# Side-chain recognition between a minibinder and a Rokubacteria protein

The target is a flagellar assembly protein T C-terminal domain-containing protein from unclassified Candidatus Rokubacteria.

Target sequence: MDTTRIVVDLTAADGVRPGTLLSLRRDKIPIVHPVTGEVLGELDEEVATARVTETRAKFSVADVQSVAAGTQIQVKDQVVLK

Starting minibinder: MTEREARRERARRANLERFLEIFDEAEDEGFPPDEFYFAFEEDDGSYKLQPFPELVADFEALLAEYRAAQ

The two are predicted to dock like this:
């Protein structure tokens, strides 16, 4: 496997073009209010980046460009536009 | 039953159509489906990676429901 690819249902209508960067992020620890128990936010980390190579009518294709040292992308990692 | 559940069901059916197109195009262009991750919009608006075989299994139930409704 030479390149890991991602198909995402974001297109030109969503502002995606060839060359657009995607951030693959993983939630590590929720930030919880110590008194109320409400989730205030989450610590997340960028585990990889991907670059869009194609945009189609209903989806786009991106190649994984880099992966953080010592990790690999996993099911349920979040895809976010940079 | 709720509006939220109805919106989720419409999104799942729309995603089935997108999967059928992606699958057809991938085979035509020689993409091996087993080497892709998919990230379609979730109910909460997020996009999360799924492997292609797992995602296809999720939509088989929707396809069966669609055929039964004809």
């Amino acid at each position: 496997m030479d390149t890991t690819r991602i198909v995402v249902d974001l297109t030109a209508a969503d502002g995606v073009r060839p060359g657009t960067l995607l951030s693959l992020r993983r939630d590590k620890i929720p930030i919880v209010h110590p008194v109320t128990g409400e989730v205030l936010g989450e610590l997340d980390e960028e585990v990889a980046t991907a670059r869009v190579t194609e945009t189609r009518a209903k989806f786009s294709v991106a190649d994984v460009q880099s992966v953080a040292a010592g990790t690999q992308i996993q099911v349920k990692d979040q895809v976010v536009l940079k | 039953m709720t509006e939220r559940e109805a919106r989720r069901e419409r999104a799942r059916r729309a995603n089935l159509e997108r999967f059928l197109e992606i699958f057809d195009e991938a085979e035509d262009e020689g993409f091996p489906p087993d080497e892709f991750y998919f990230a379609f919009e979730e109910d909460d608006g997020s996009y999360k990676l799924q492997p292609f075989p797992e995602l296809v299994a999720d939509f088989e139930a929707l396809l069966a429901e669609y055929r039964a409704a004809q």

All structures and outcomes here are computed predictions, and none rests on a measurement of binding.

## The second strand and the first helix

Trial 1 changes the binder's Y to R at position 47, K to R at position 48 and Q to M at position 50, and is predicted to strengthen binding. R47 keeps the contacts with target L10 and V79 and adds a salt bridge to target D9. R48 pairs with target D27, and M50 leans against target K76. Matching two acidic side chains plausibly helps, though no substitution is tested alone. All three are carried forward in the parent, the best design so far.

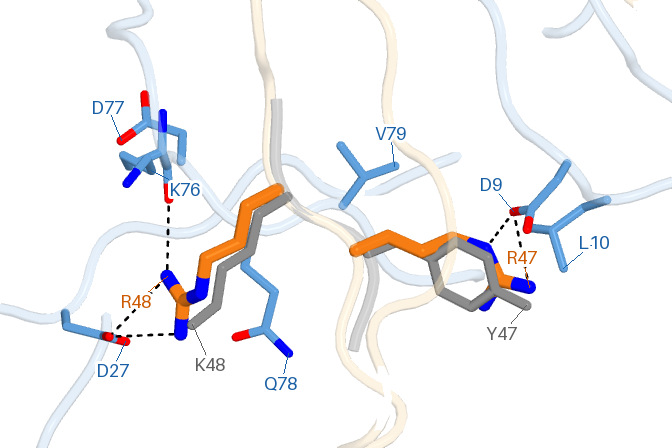
Y to R at position 47 and K to R at position 48, with old side chains gray, new ones orange and target residues, including D9 and D27, blue. Here and below, any dashes link polar atoms that lie close in one sampled model; a bond that most other predictions lack is treated as absent in the text.

Trial 2 makes R to N at position 18, E to W at position 21 and A to I at position 39, and is inferior to the parent by the score. Positions 18 and 21 give up salt bridges to target D9 and K58, which may outweigh the new contact of I39 with target V8.

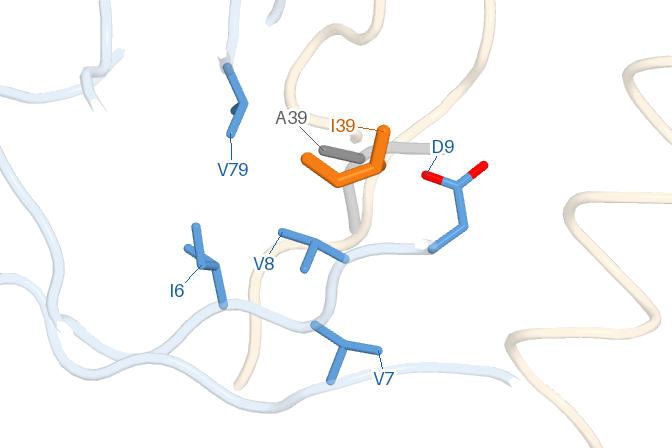
A to I at position 39, with target V7, V8 and V79.

Trial 3, with A to Y at position 26, L to N at position 49 and E to V at position 54, is predicted to weaken binding. The variant cannot be placed reliably on the target. The parent's L49 lies against target I6, I73 and V79, a nonpolar patch that probably suits asparagine poorly.

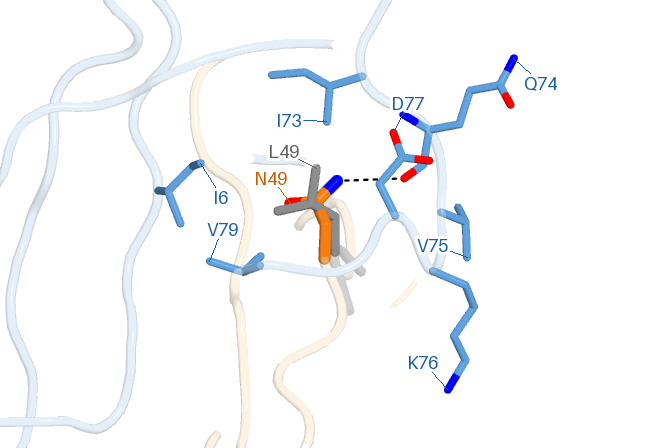
L to N at position 49, with target I6, I73 and V79.

Trial 4 combines R to M at position 18, F to T at position 38 and E to L at position 41, and is about level by the score. M18 trades a salt bridge with target D9 for packing against target K58, and T38 scarcely reaches target V7. L41 removes a negative charge beside target D9, so gains and losses may cancel.

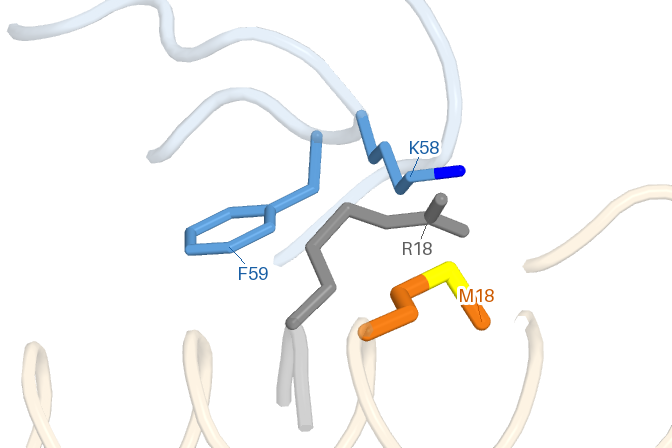
R to M at position 18, with target K58 and F59 and the old binder laid onto the new pose.

## Around binder positions 47 to 49

Trial 5 changes F to L at position 38 and L to K at position 49, and is far inferior by the score. No dependable binding mode emerges. Burying a charge in the nonpolar site of L49 is a likely cost, although the ring that meets target V7 is also gone.

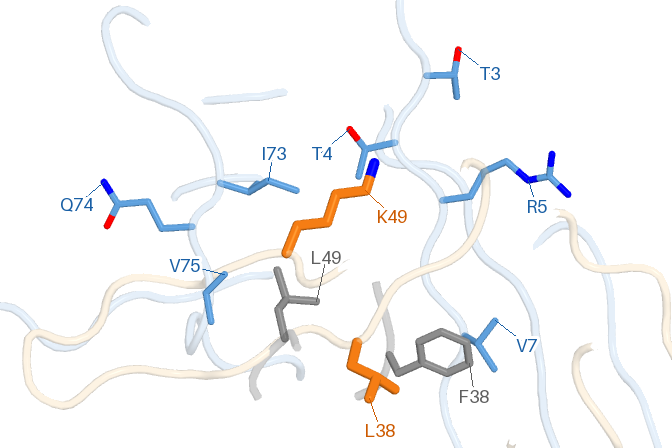
L to K at position 49 and F to L at position 38, laid onto the parent's pose, with target V7 and I73.

Trial 6 makes E to D at position 29 and R to E at position 47, and is predicted to weaken binding. The binder's placement becomes uncertain. In the parent these positions form salt bridges with target R56 and D9, respectively. The shorter aspartate may miss the first, and glutamate would be expected to repel the second.

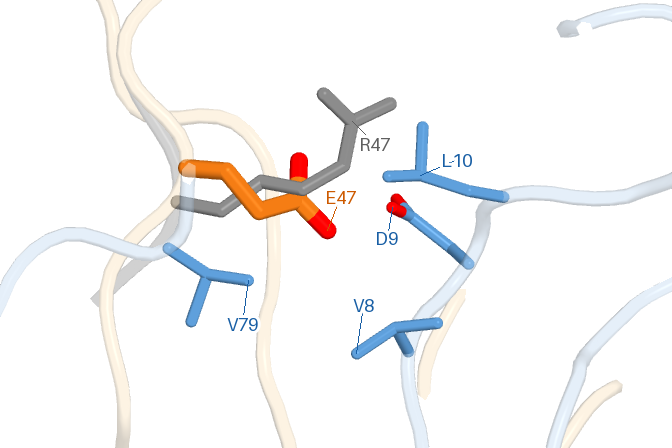
R to E at position 47, with target D9 and L10.

Trial 7, with L to Q at position 49 and P to M at position 51, is predicted to weaken binding greatly. With no trustworthy complex to inspect, the polar amide at position 49 is again a suspect, as is the removal of the proline that rests on target V75.

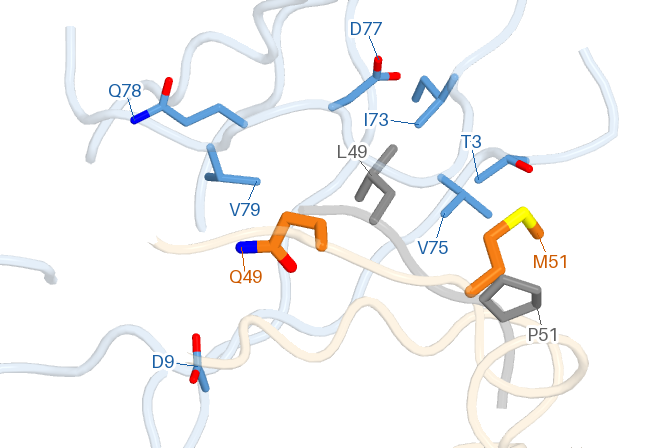
L to Q at position 49 and P to M at position 51, with target I73, V75 and V79.

Trial 8 brings I to L at position 22, R to Y at position 48 and L to S at position 49, and is far inferior by the score. The docking is unresolved. Serine is probably too small and polar for the leucine's site, and tyrosine cannot form the salt bridge to target D27.

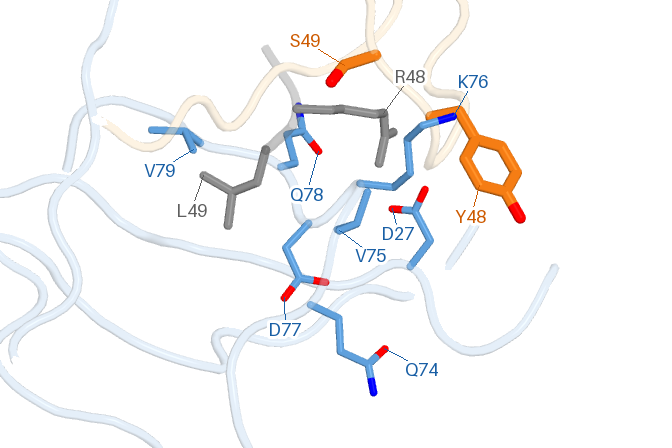
L to S at position 49 and R to Y at position 48, laid onto the parent's pose, with target D27 and V79.

Trial 9 changes E to R at position 25 and R to I at position 48, and leaves predicted binding essentially unchanged. I48 retains only packing against target K76, while R25 gains a salt bridge to target E54 but sits near the like-charged target R56. One ion pair may compensate for the other, and the parent stays.

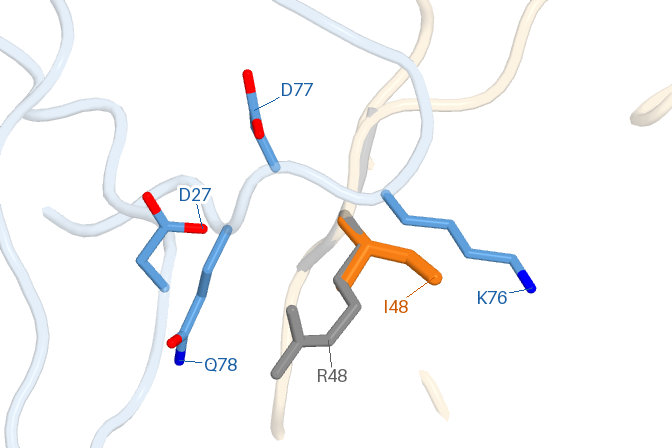
R to I at position 48, with target D27 and K76.

## The first strand and its flanking loops

Trial 10 makes F to S at position 36 and R to F at position 47, and is inferior by the score. S36 offers a hydrogen bond to target R5 in place of packing across target R5, V7 and V61. F47 still touches target D9 but cannot pair with its charge. Either loss could contribute.

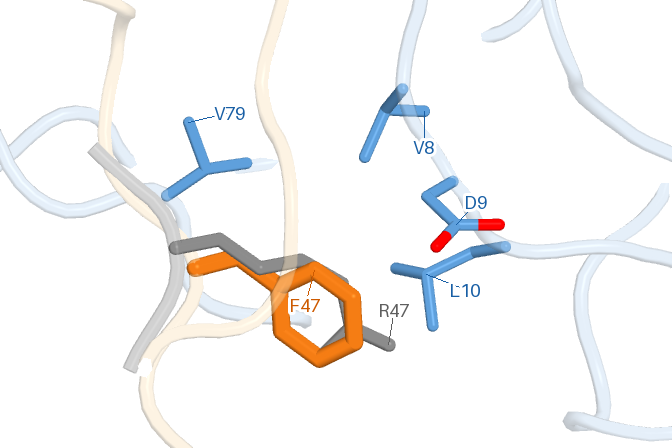
R to F at position 47, with target D9 and L10.

Trial 11 makes F to W at position 31 and Y to L at position 37, and is predicted to strengthen binding greatly. Where F31 touches target E54, the larger W31 lies against target V7, F59 and V61. L37 preserves the tyrosine's packing on target T4 and backbone hydrogen bonds to target R5 and V7. Better coverage of nonpolar surface is a reasonable explanation, but the credit belongs to the pair, and both enter the parent.

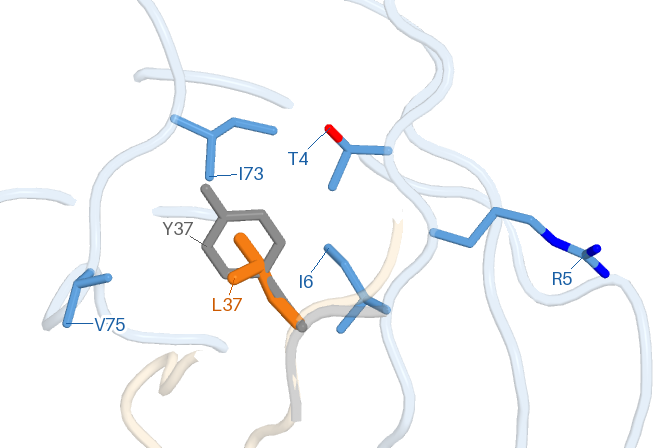
Y to L at position 37, with target T4, R5 and I6.

Trial 12, with F to R at position 40 and R to T at position 48, is far inferior to this new parent by the score. F40 spans target V7, V8 and D9, whereas R40 meets only the aspartate. T48 loses the salt bridge to target D27 and the hydrogen bond to the backbone of target K76. Trial 9 tolerates similar losses at position 48, which casts some suspicion on position 40.

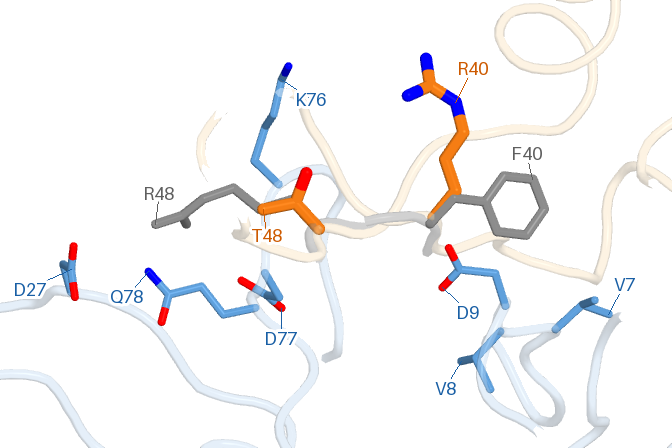
R to T at position 48 and F to R at position 40, with target V7, D9 and D27.

Trial 13 changes I to F at position 22 and L to Y at position 49, and is predicted to weaken binding sharply. No reliable arrangement of the complex is found. The parent fits I22 against target V7 and F59, and L49 against target I6 and V79, and aromatic rings may be too bulky for one or both sites.

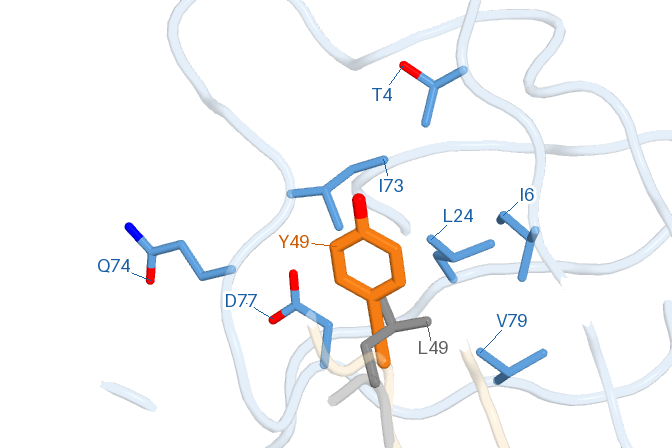
L to Y at position 49, with target I6, L24 and V79.

Trial 14 combines F to Y at position 40, E to D at position 41 and R to M at position 47, and is far inferior by the score. All three parent residues contact target D9. The variant's own contacts are uncertain, but it keeps an acid at position 41 while removing the balancing arginine, which is probably unfavorable.

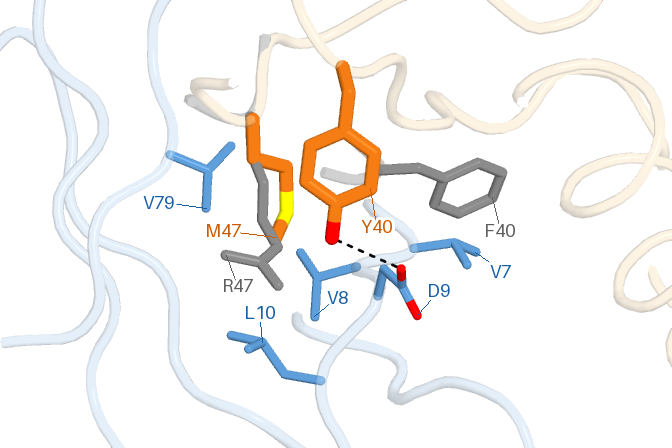
R to M at position 47 and F to Y at position 40, with target V8, D9 and L10.

## The helices and the adjoining strand

Trial 15 makes R to M at position 18 and E to L at position 41, and is superior by the score. M18 keeps its packing against target K58, though not the arginine's hydrogen bond. L41 retains the backbone hydrogen bond to target D9 and presumably relieves charge repulsion. Both join the parent. Their neutral showing in trial 4 suggests that T38 masked a benefit, although that parent was different.

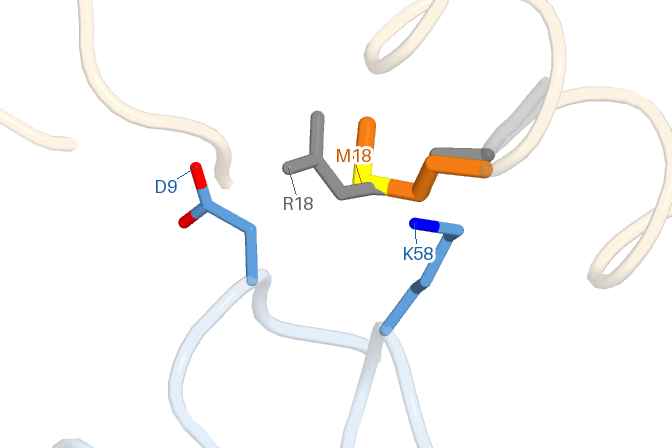
R to M at position 18, with target D9 and K58.

Trial 16, with F to T at position 38 and L to M at position 55, is predicted to weaken binding greatly. The binder has no well-defined placement. In the parent, F38 touches target V7 and L55 has no consistent target contact. Since T38 is tolerated in trial 4, contacts alone do not explain so large a drop.

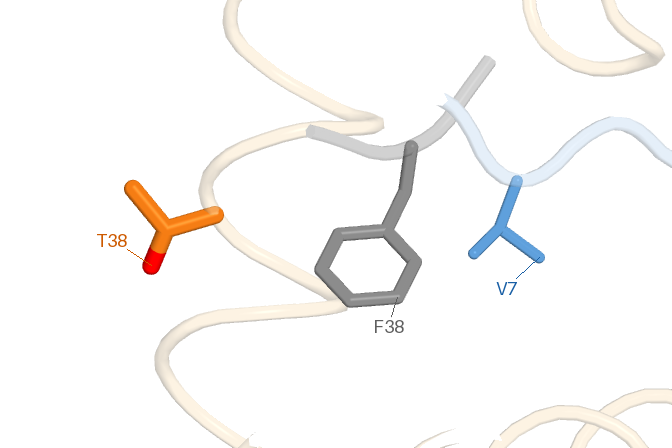
F to T at position 38, laid onto the parent's pose, with target V7.

Trial 17 brings E to F at position 21, I to V at position 22 and F to Q at position 36, and is far inferior by the score. F21 leaves target K58 for target V7, R56, F59 and V61, but V22 loses target F59 and Q36 only grazes target R5 and V7. The new aromatic contacts apparently cannot replace the original packing.

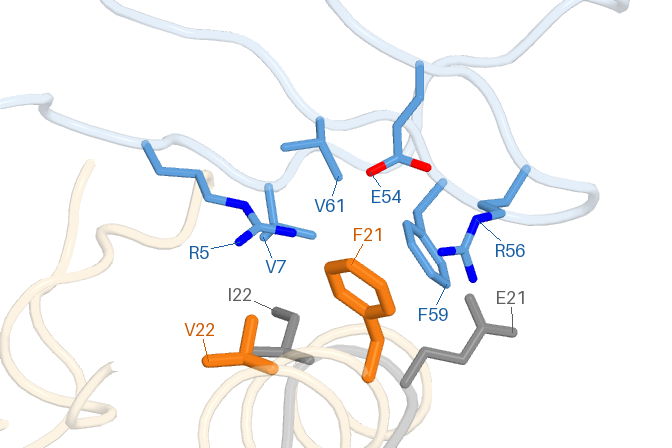
E to F at position 21 and I to V at position 22, with target V7 and F59 and the old binder laid onto the new pose.

Trial 18 brings T to S at position 2, N to R at position 15 and P to T at position 53, and is predicted to strengthen binding. None of the old residues steadily contacts the target, and among the new ones only R15 brushes target D9. The contacts leave the gain unexplained, and all three substitutions are kept.

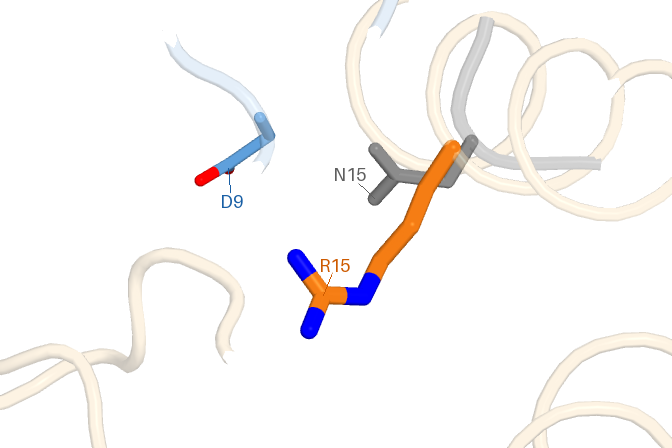
N to R at position 15, with target D9.

## The interface as a whole

The best design carries the substitutions of trials 1, 11, 15 and 18, and is far superior to the start by the score, with a confidently predicted interface.

Final sequence: MSEREARRERARRARLEMFLEIFDEAEDEGWPPDEFLFAFLEDDGSRRLMPFTELVADFEALLAEYRAAQ

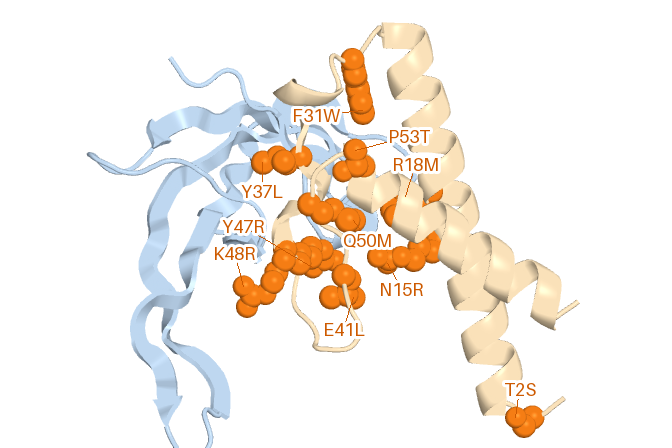
The final complex, with the target pale blue, the binder pale orange and side chains that differ from the start as orange spheres.

The predictions favor a binder that pairs its backbone with two target segments: positions 35, 37 and 39 with target R5 and V7, and positions 47 and 49 with target K76, D77 and V79. Leucine is preferred at position 49, against target I6 and V79. Every variant with a polar, charged or aromatic residue there is inferior, though each also carries other substitutions.

The nonpolar surface around target V7, F59 and V61 is best covered by the binder's I22 and its aromatic W31, F36, F38 and F40. At the acidic sites, the predictions favor R47 and an uncharged residue 41 beside target D9, with the apparently more replaceable R48 facing target D27. They disfavor exchanging the aromatic residues for polar ones, crowding target D9 with negative charge, or removing its partner at position 47.